# Mutations at the interface of a nanobody and a bacterial HPt domain

The starting design was a nanobody (VHH) of 117 residues, set against the helices and one loop of a bacterial histidine-containing phosphotransfer (HPt) domain protein.

Target sequence: MTLDDLIAFGANVDEGLSRCMNNETFYLRLVESLKGEKGFESLQTAIAAGDLDAAFEAAHALKGVLGNLSITPLYEPVSEITELLRVKQDANYPALVDAIMLKWNEFLAL

Starting nanobody sequence: EVQLVESGGGLVQTGGSLRLSCTASGSLSSFFTMGWYRQVPGTQYELVAGISNGGITGYEDSVKGRFTISRDNAKNTLYLQMNSLKPEDTGMYYCAGVRPGSTETSWGQGTQVTVSS

A model of the two together, with the target as the first chain:
Amino acid sequence: MTLDDLIAFGANVDEGLSRCMNNETFYLRLVESLKGEKGFESLQTAIAAGDLDAAFEAAHALKGVLGNLSITPLYEPVSEITELLRVKQDANYPALVDAIMLKWNEFLAL
Amino acid sequence: EVQLVESGGGLVQTGGSLRLSCTASGSLSSFFTMGWYRQVPGTQYELVAGISNGGITGYEDSVKGRFTISRDNAKNTLYLQMNSLKPEDTGMYYCAGVRPGSTETSWGQGTQVTVSS
């Protein structure tokens, strides 16, 4: 993938570069390695099982990884579901996860 | 505040090797990314090599295959192994790191590497 692909996806690449020693090649390698992240599958599985504690743990870990790389279109909805899960607020968790997974599949295609 | 301290610089002949070390007053594991920069006086800083907390590495093209960045969390030390040194590798080498949630770089004071012909 390229920086232009990430910009079009909606990532804050200036912020992401600043966290990666201001080096484009290094940043892109870290972002590419994100495609191997298993936390999205873990989150989906936990929500399908109704296990809100496991869902929170998966979402919280994803929020950290996405924040470090400034992948805003994934970071924002993952941050939202993390806070809902933190307090176990009543919400349509399957719908929230479905939206996250759609964005994740778009990211995987970059 | 974490302090970064470099060591291992010196004078070496072309084709020689040096190993730079960087130690932290706190834990190196607290950094999201770390790296080595170099500067010839009067020029811009250049990233030589970087490493993430997960072990993903990146290298400047002119050092790729000759330099290896590594991290030993048990010894709280970041390393730069420099092989097949050339005069153009001469410069001040700095250890640097960026913490999660920050866009600010923490810098060491530098160690001089001089490669003679």
């Amino acid at each position: 993938m390229t920086l232009d692909d990430l910009i079009a996806f909606g990532a804050n690449v200036d912020e992401g570069l600043s966290r990666c020693m201001n080096n484009e090649t290094f940043y892109l390698r870290l972002v590419e390695s994100l495609k191997g992240e298993k936390g999205f599958e873990s989150l989906q599985t936990a929500i399908a099982a109704g296990d809100l504690d496991a869902a929170f743990e998966a979402a919280h870990a994803l929020k950290g990884v996405l924040g470090n790389l400034s992948i805003t279109p994934l970071y924002e909805p993952v941050s939202e579901i993390t806070e809902l899960l933190r307090v176990k607020q009543d919400a349509n968790y399957p719908a929230l996860v479905d939206a996250i997974m759609l964005k994740w599949n778009e990211f995987l295609a970059l | 505040e974490v302090q970064l301290v470099e060591s291992g610089g010196g004078l070496v002949q072309t084709g020689g090797s040096l190993r730079l070390s960087c130690t932290a007053s706190g834990s190196l594991s607290s950094f999201f990314t770390m790296g080595w920069y170099r500067q010839v006086p009067g020029t811009q800083y250049e990233l030589v090599a970087g490493i993430s907390n997960g072990g993903i590495t990146g290298y400047e093209d002119s050092v790729k295959g000759r330099f290896t960045i590594s991290r030993d969390n048990a010894k709280n030390t970041l390393y730069l192994q420099m092989n097949s040194l050339k005069p153009e590798d001469t410069g001040m080498y700095y250890c640097a790191g960026v913490r999660p949630g920050s866009t600010e770089t923490s810098w060491g004071q530098g160690t001089q590497v001089t490669v003679s012909s």

Residues are numbered sequentially along each chain, without an antibody numbering scheme. All structures and effects on binding were computed, so they are plausible estimates and not measurements.

In the binder's CDR1, F32 lay against target R19, N68 and L69, while T33 hydrogen-bonded to the R19 backbone. Framework residues Y37 and L47 met the target loop around M21. From CDR2, S52, I56 and T57 covered target R29 and L30, and from CDR3, V98 and T103 touched target R19 and S18, respectively. Each variant was made from, and compared with, the best design so far, called the reference.

## F32L

Binder F32, which rested on target R19, N68 and L69, was replaced by leucine. Predicted binding was greatly reduced. Leucine retained R19 and N68 but lost L69, suggesting that the larger ring was needed to span this patch.

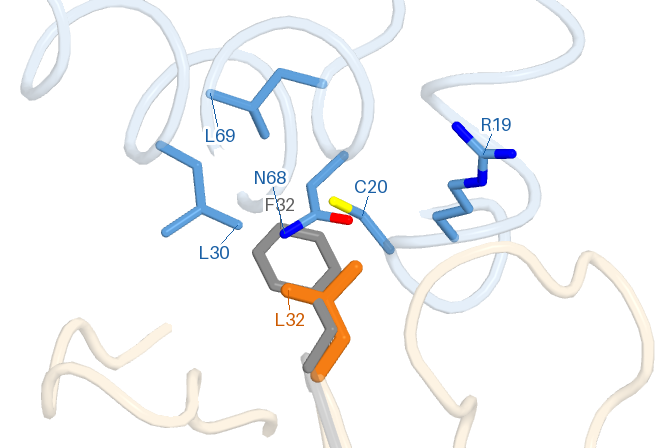
F32L beside target R19, N68 and L69, with the old side chain gray, the new one orange and target residues blue. Only one of the repeated predictions is pictured each time, with dashes for its possible hydrogen bonds; some don't hold up in repeat predictions, and the text doesn't count them.

## G101P

In CDR3, G101 only grazed target R19 and N68 before its mutation to proline. The modelled interaction got stronger, and this variant became the reference. The P101 backbone hydrogen-bonded to R19, which binder T103 now also touched. Replacing a flexible glycine may have settled the loop in a shape suited to that arginine.

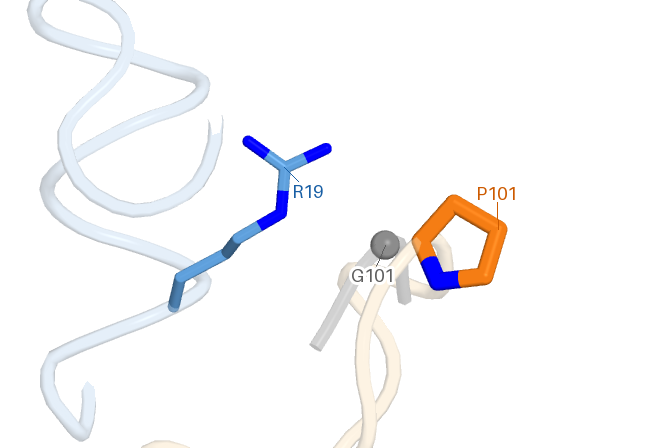
G101P with target R19.

## I56R

Arginine took the place of binder I56, a CDR2 residue lying on target R29, L30 and S33. The mutation was expected to reduce affinity. R56 formed a salt bridge with target E37 but left R29, and binder P101 and T103 lost their contacts with target R19. The new charge pair apparently did not repay these losses.

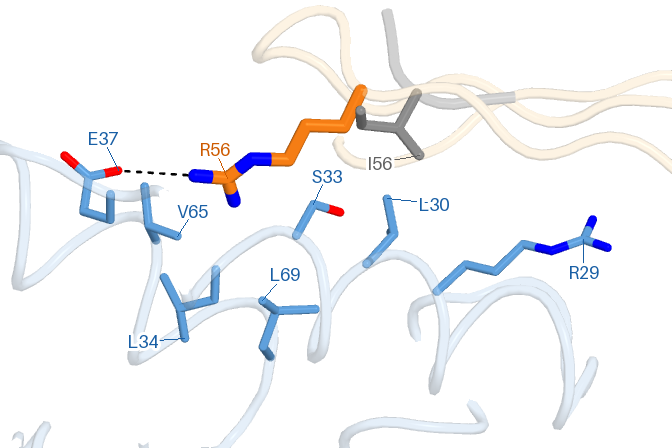
I56R among target R29, L30, S33 and E37.

## P101M

Binder P101, whose backbone bonded to target R19, was changed to methionine. Predicted binding was essentially unchanged, and proline stayed. M101 kept that bond, added one to target N68 and touched G67, while binder S102 also bonded to R19. Lost packing on target C20 and R29 may have offset the gains. The proline ring itself thus seemed dispensable.

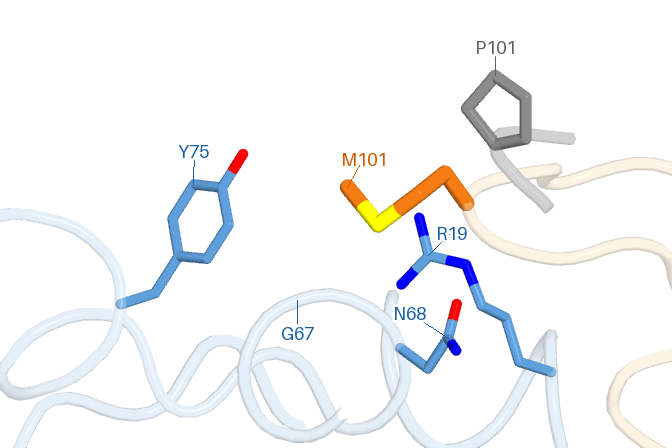
P101M with target R19, G67 and N68.

## F32A and T33I

Two CDR1 neighbours changed together: F32, on target R19, C20, N68 and L69, became alanine, and T33, bonded to the R19 backbone and touching C20, M21 and F26, became isoleucine. The modelled interaction got much weaker. A32 reached only N68, and I33 packed without the hydrogen bond. The nanobody shifted, separating its L47 from the target loop and breaking the bond from its Y37 to M21. Either mutation could have been responsible.

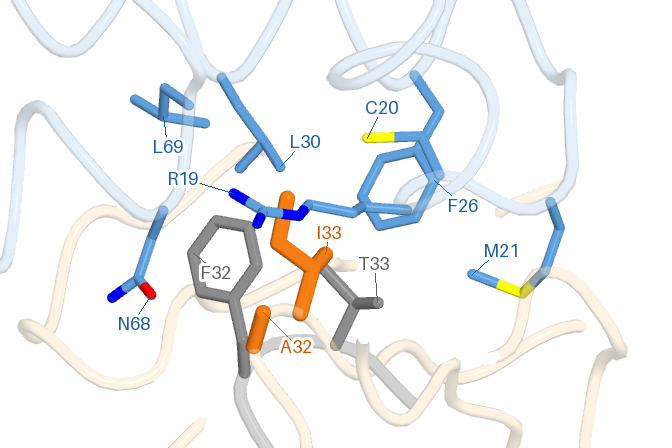
F32A and T33I with target R19, C20, M21, F26, N68 and L69.

## V98L

V98, a CDR3 residue against target R19, was enlarged to leucine. Predicted binding fell sharply. L98 still met R19, but binder P101 lost its hydrogen bond and T103 came away from target S18 and R19. The longer side chain probably disturbed the fit of the rest of CDR3.

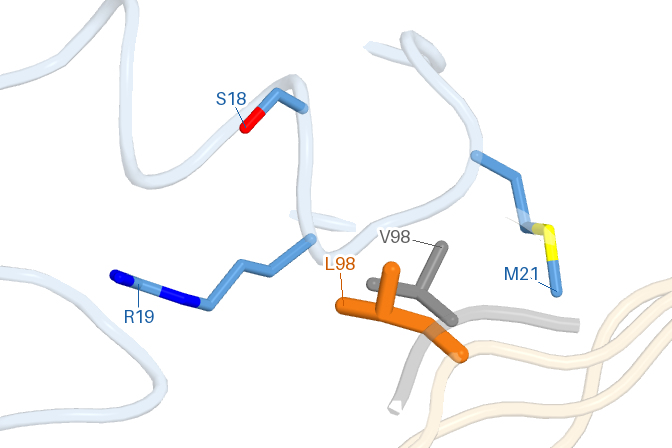
V98L near target S18, R19 and M21.

## T33V

Binder T33 bonded to the backbone of target R19 and lay against C20, M21 and F26. Its mutation to valine was expected to reduce affinity greatly. Valine, nearly the same shape but with a methyl in place of the hydroxyl, kept that packing and lost the bond, while binder F32 slipped off C20. The comparison pointed to the hydroxyl as the important feature.

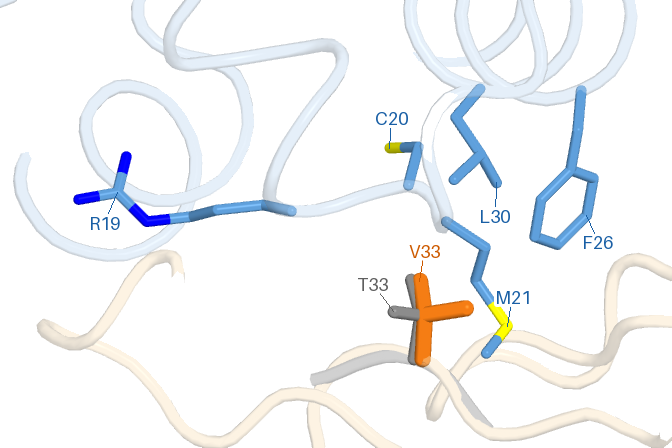
T33V with target R19, C20, M21 and F26.

## I56T and V98P

This variant put threonine at binder I56, which touched target R29, L30 and S33, and proline at binder V98, which touched target R19. Predicted binding was far poorer. T56 gave up S33, whereas P98 kept R19 and added target M21. Binder F32 and P101 both lost hold of R19, so disruption around that arginine was a plausible cause, though the two mutations could not be separated.

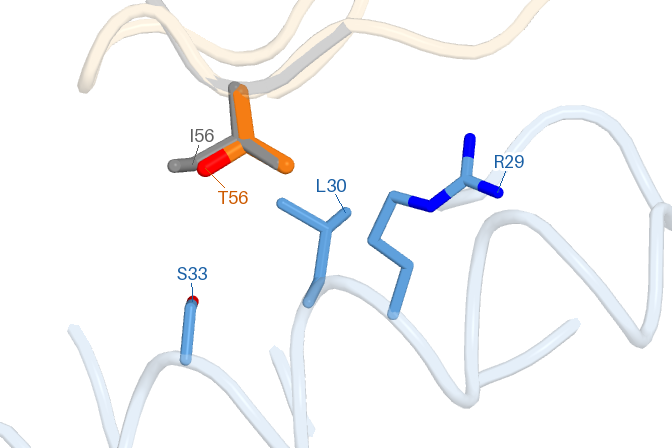
I56T beside target R29, L30 and S33.

## T33L

Leucine was introduced at binder T33, the hydrogen-bond partner of target R19 and a neighbour of C20, M21 and F26. The modelled interaction weakened markedly. L33 touched only target F26 and L30, and the binder moved, losing the bond between its Y37 and M21. Leucine lacked the hydroxyl and was probably also too bulky to sit close to the loop.

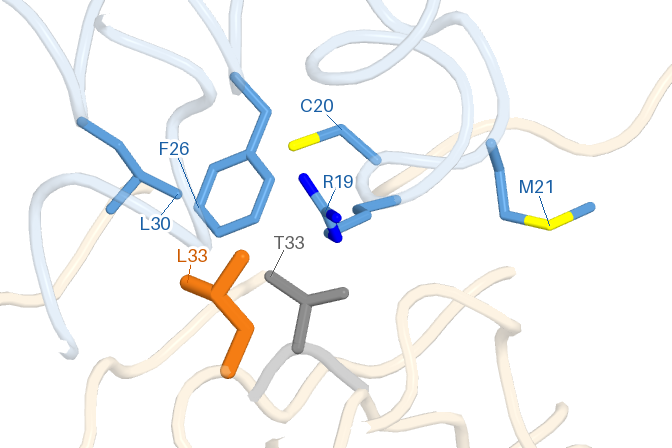
T33L among target R19, C20, M21, F26 and L30.

## M34I

M34 in CDR1, in marginal contact with target M21, became isoleucine. Predicted binding stayed about level, and the reference was retained. I34 was equally peripheral, which may explain the tolerance, although light changes elsewhere cost contacts with target S18 and S33.

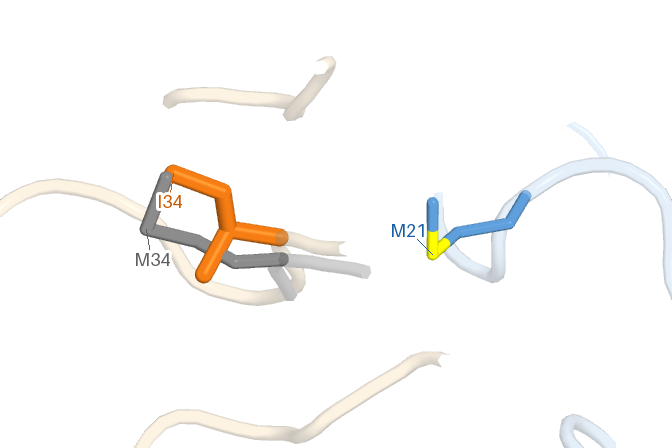
M34I with target M21.

## S52Y and T57Q

In CDR2, S52 touched target L30 and the T57 backbone bonded to target R29. Changing them to tyrosine and glutamine, respectively, was expected to reduce affinity severely. Both contacts persisted, however, and only the packing of binder F32 on target C20 disappeared. The contacts did not explain so large an effect.

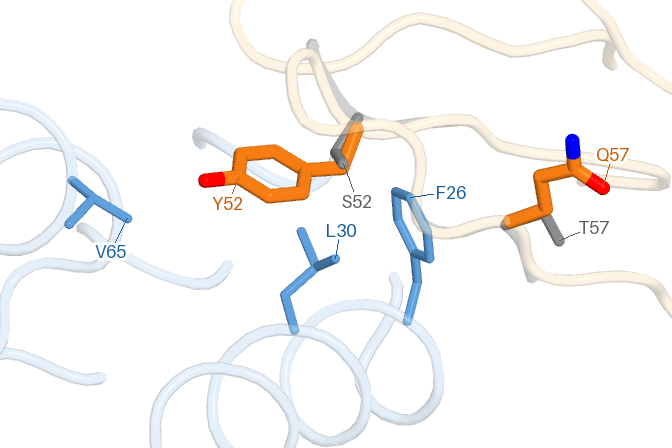
S52Y and T57Q near target F26, L30 and V65.

## F32Q

Polar glutamine replaced binder F32 over target R19, C20, N68 and L69. A large drop in predicted binding followed. Q32 held only R19, and the nanobody repositioned, gaining CDR2 contacts with target S33 and V65 while losing framework contacts with M21 and N23. The phenyl ring appeared to help orient the whole binder.

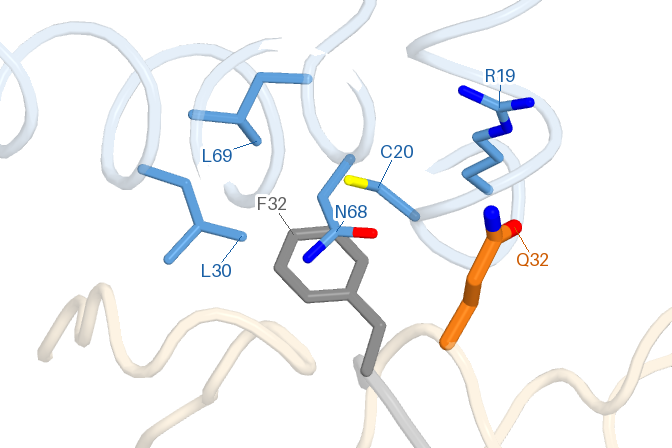
F32Q with target R19, C20, N68 and L69.

## A96P

A96, at the base of CDR3 and scarcely reaching target M21, was mutated to proline. The modelled interaction was about as strong as before, and the mutation was not kept. P96 packed against M21, but binder Y37 ceased to do so and F32 lost target C20, suggesting an exchange of contacts with no net benefit.

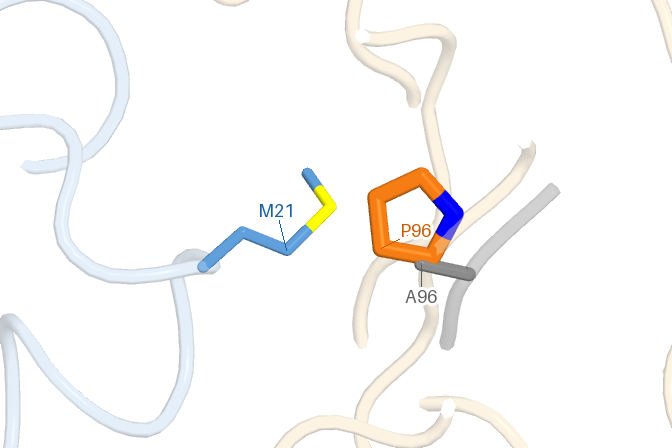
A96P beside target M21.

## F32I and S102A

Binder F32, spanning target R19, C20, N68 and L69, became isoleucine, and S102 in CDR3, which brushed R19, became alanine. Predicted binding was reduced. I32 kept only R19 and N68, and A102 made no consistent contact. The binder shifted, with its Y37 bonding to target N23 instead of M21. This resembled earlier losses of the ring, although S102A may have contributed.

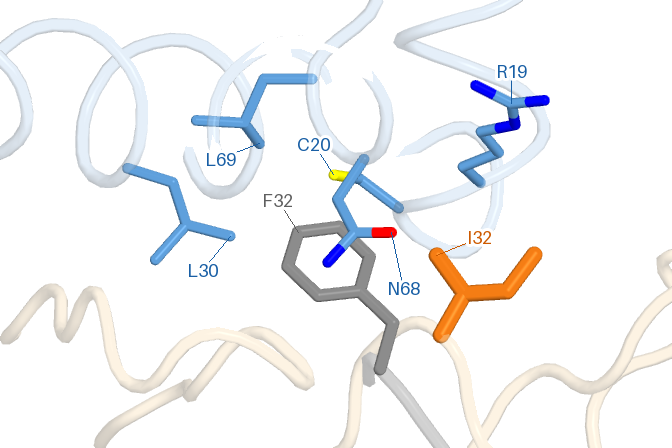
F32I with target R19, C20, N68 and L69.

## G58Y and P100Q

G58 in CDR2, which hardly met target F26 and R29, became tyrosine, while P100 in CDR3, at the edge of target N68, became glutamine. The pair was expected to enhance affinity, and both mutations joined G101P in the reference. Y58 lay against target N23, T25 and F26 and hydrogen-bonded to N23. Q100 packed against and bonded to N68. Both seemed to engage underused surface, but neither was tested alone.

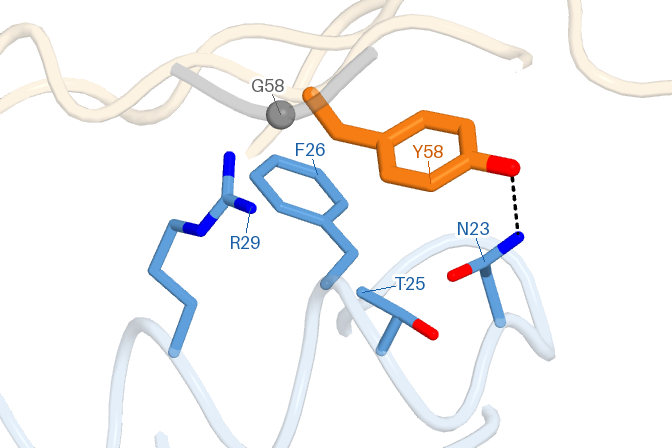
G58Y among target N23, T25, F26 and R29.

## I51V

I51 of CDR2, in faint contact with target F26, was shortened to valine. Predicted binding was practically unchanged, so isoleucine remained. Valine made the same faint contact, and the missing methyl group presumably mattered little to the interface.

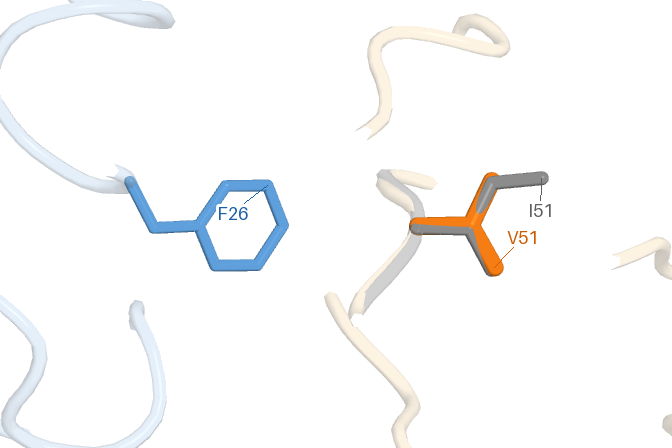
I51V with target F26.

## F32H and I56Y

Histidine replaced binder F32, on target R19, C20, N68 and L69, and tyrosine replaced binder I56, on target R29 and L30. The modelled interaction became far weaker. H32 bonded to the N68 backbone but lost C20 and L69, while Y56 exchanged R29 for target S33. A smaller, polar ring may have been a poor substitute for phenylalanine, though the share due to Y56 was unknown.

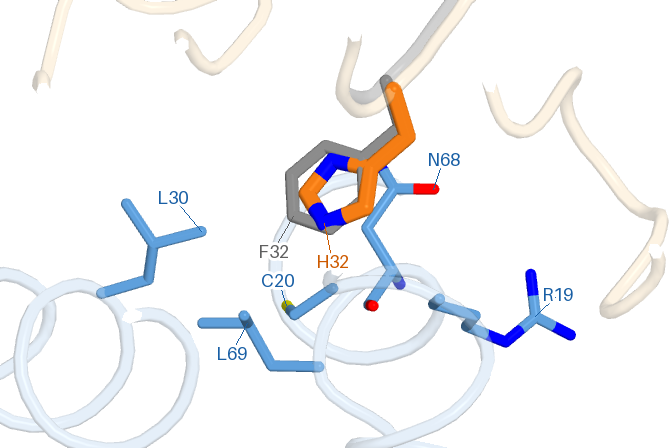
F32H beside target R19, C20, N68 and L69.

## G35R and G50L

G35 in CDR1 and G50 in CDR2 lay just within reach of target M21 and F26, respectively, and were changed to arginine and leucine. Predicted binding was drastically reduced. The nanobody could not be placed reliably on the target, so no new contacts could be assigned. One or both glycines probably left room that the target needed.

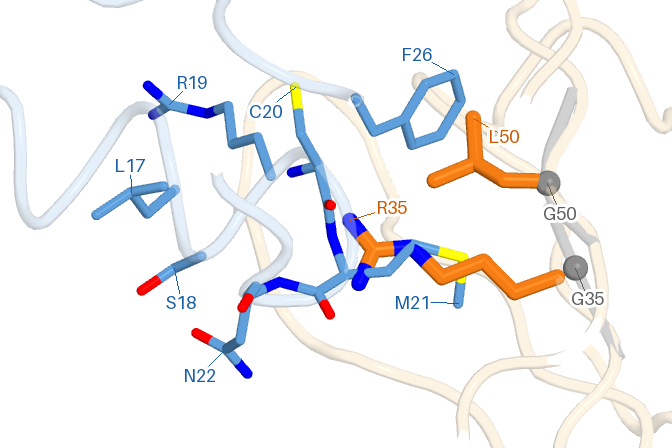
G35R and G50L, laid onto the earlier design's pose, near target R19, C20, M21 and F26.

## G50D

Binder G50, which skimmed target F26, was mutated on its own to aspartate. This was expected to reduce affinity greatly. Again no dependable binding arrangement emerged. Crowding near F26 would fit both variants at this position, and burying a charge may have added to the cost.

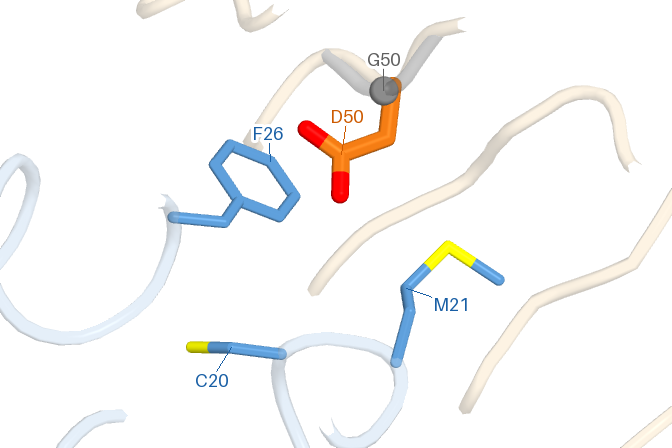
G50D, laid onto the earlier design's pose, with target C20, M21 and F26.

## The design carrying G58Y, P100Q and G101P

The best design overall combined G58Y, P100Q and G101P. Its predicted binding was much improved over the start, and its interface was modelled with confidence. It preserved the original CDR1 and framework contacts while extending those of CDR2 and CDR3, where T103 now lay against target E15 and R19.

Final nanobody sequence: EVQLVESGGGLVQTGGSLRLSCTASGSLSSFFTMGWYRQVPGTQYELVAGISNGGITYYEDSVKGRFTISRDNAKNTLYLQMNSLKPEDTGMYYCAGVRQPSTETSWGQGTQVTVSS

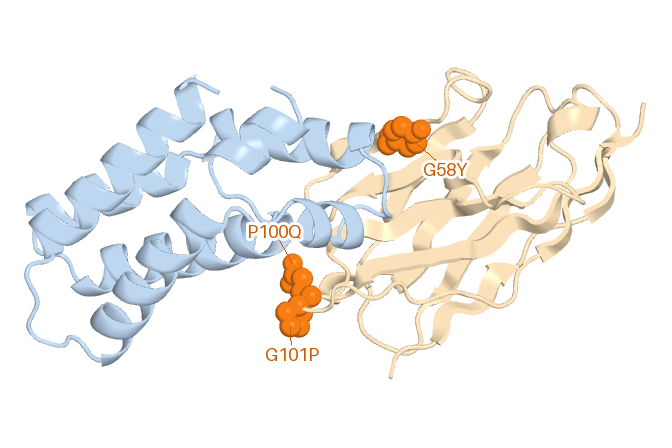
The whole final complex, with the target pale blue, the binder pale orange and the side chains of Y58, Q100 and P101 as orange spheres.

## What the target wants from a binder

The predictions favored a binder that closely gripped target R19, C20 and M21. This called for phenylalanine at binder position 32, reaching across to target N68 and L69, and threonine at 33, whose hydroxyl could bond to the target backbone. Binder Y37 and L47 supported the loop, compact V98 suited R19, and aliphatic I56 suited the helix at target R29 and L30.

Predicted gains came from positions that had made little contact. Proline at binder position 101, or about equally methionine, allowed a backbone bond to target R19. Tyrosine at 58 and glutamine at 100, favored as a pair, combined packing with hydrogen bonds to target N23 and N68.

In the binder, the predictions argued against smaller or more polar residues at 32, purely hydrophobic ones at 33, extra bulk at 98, and the combination of S52Y with T57Q. They favored keeping glycine at 50 and, less certainly, at 35. A new salt bridge or hydrogen bond brought no predicted advantage when established contacts were lost along with it.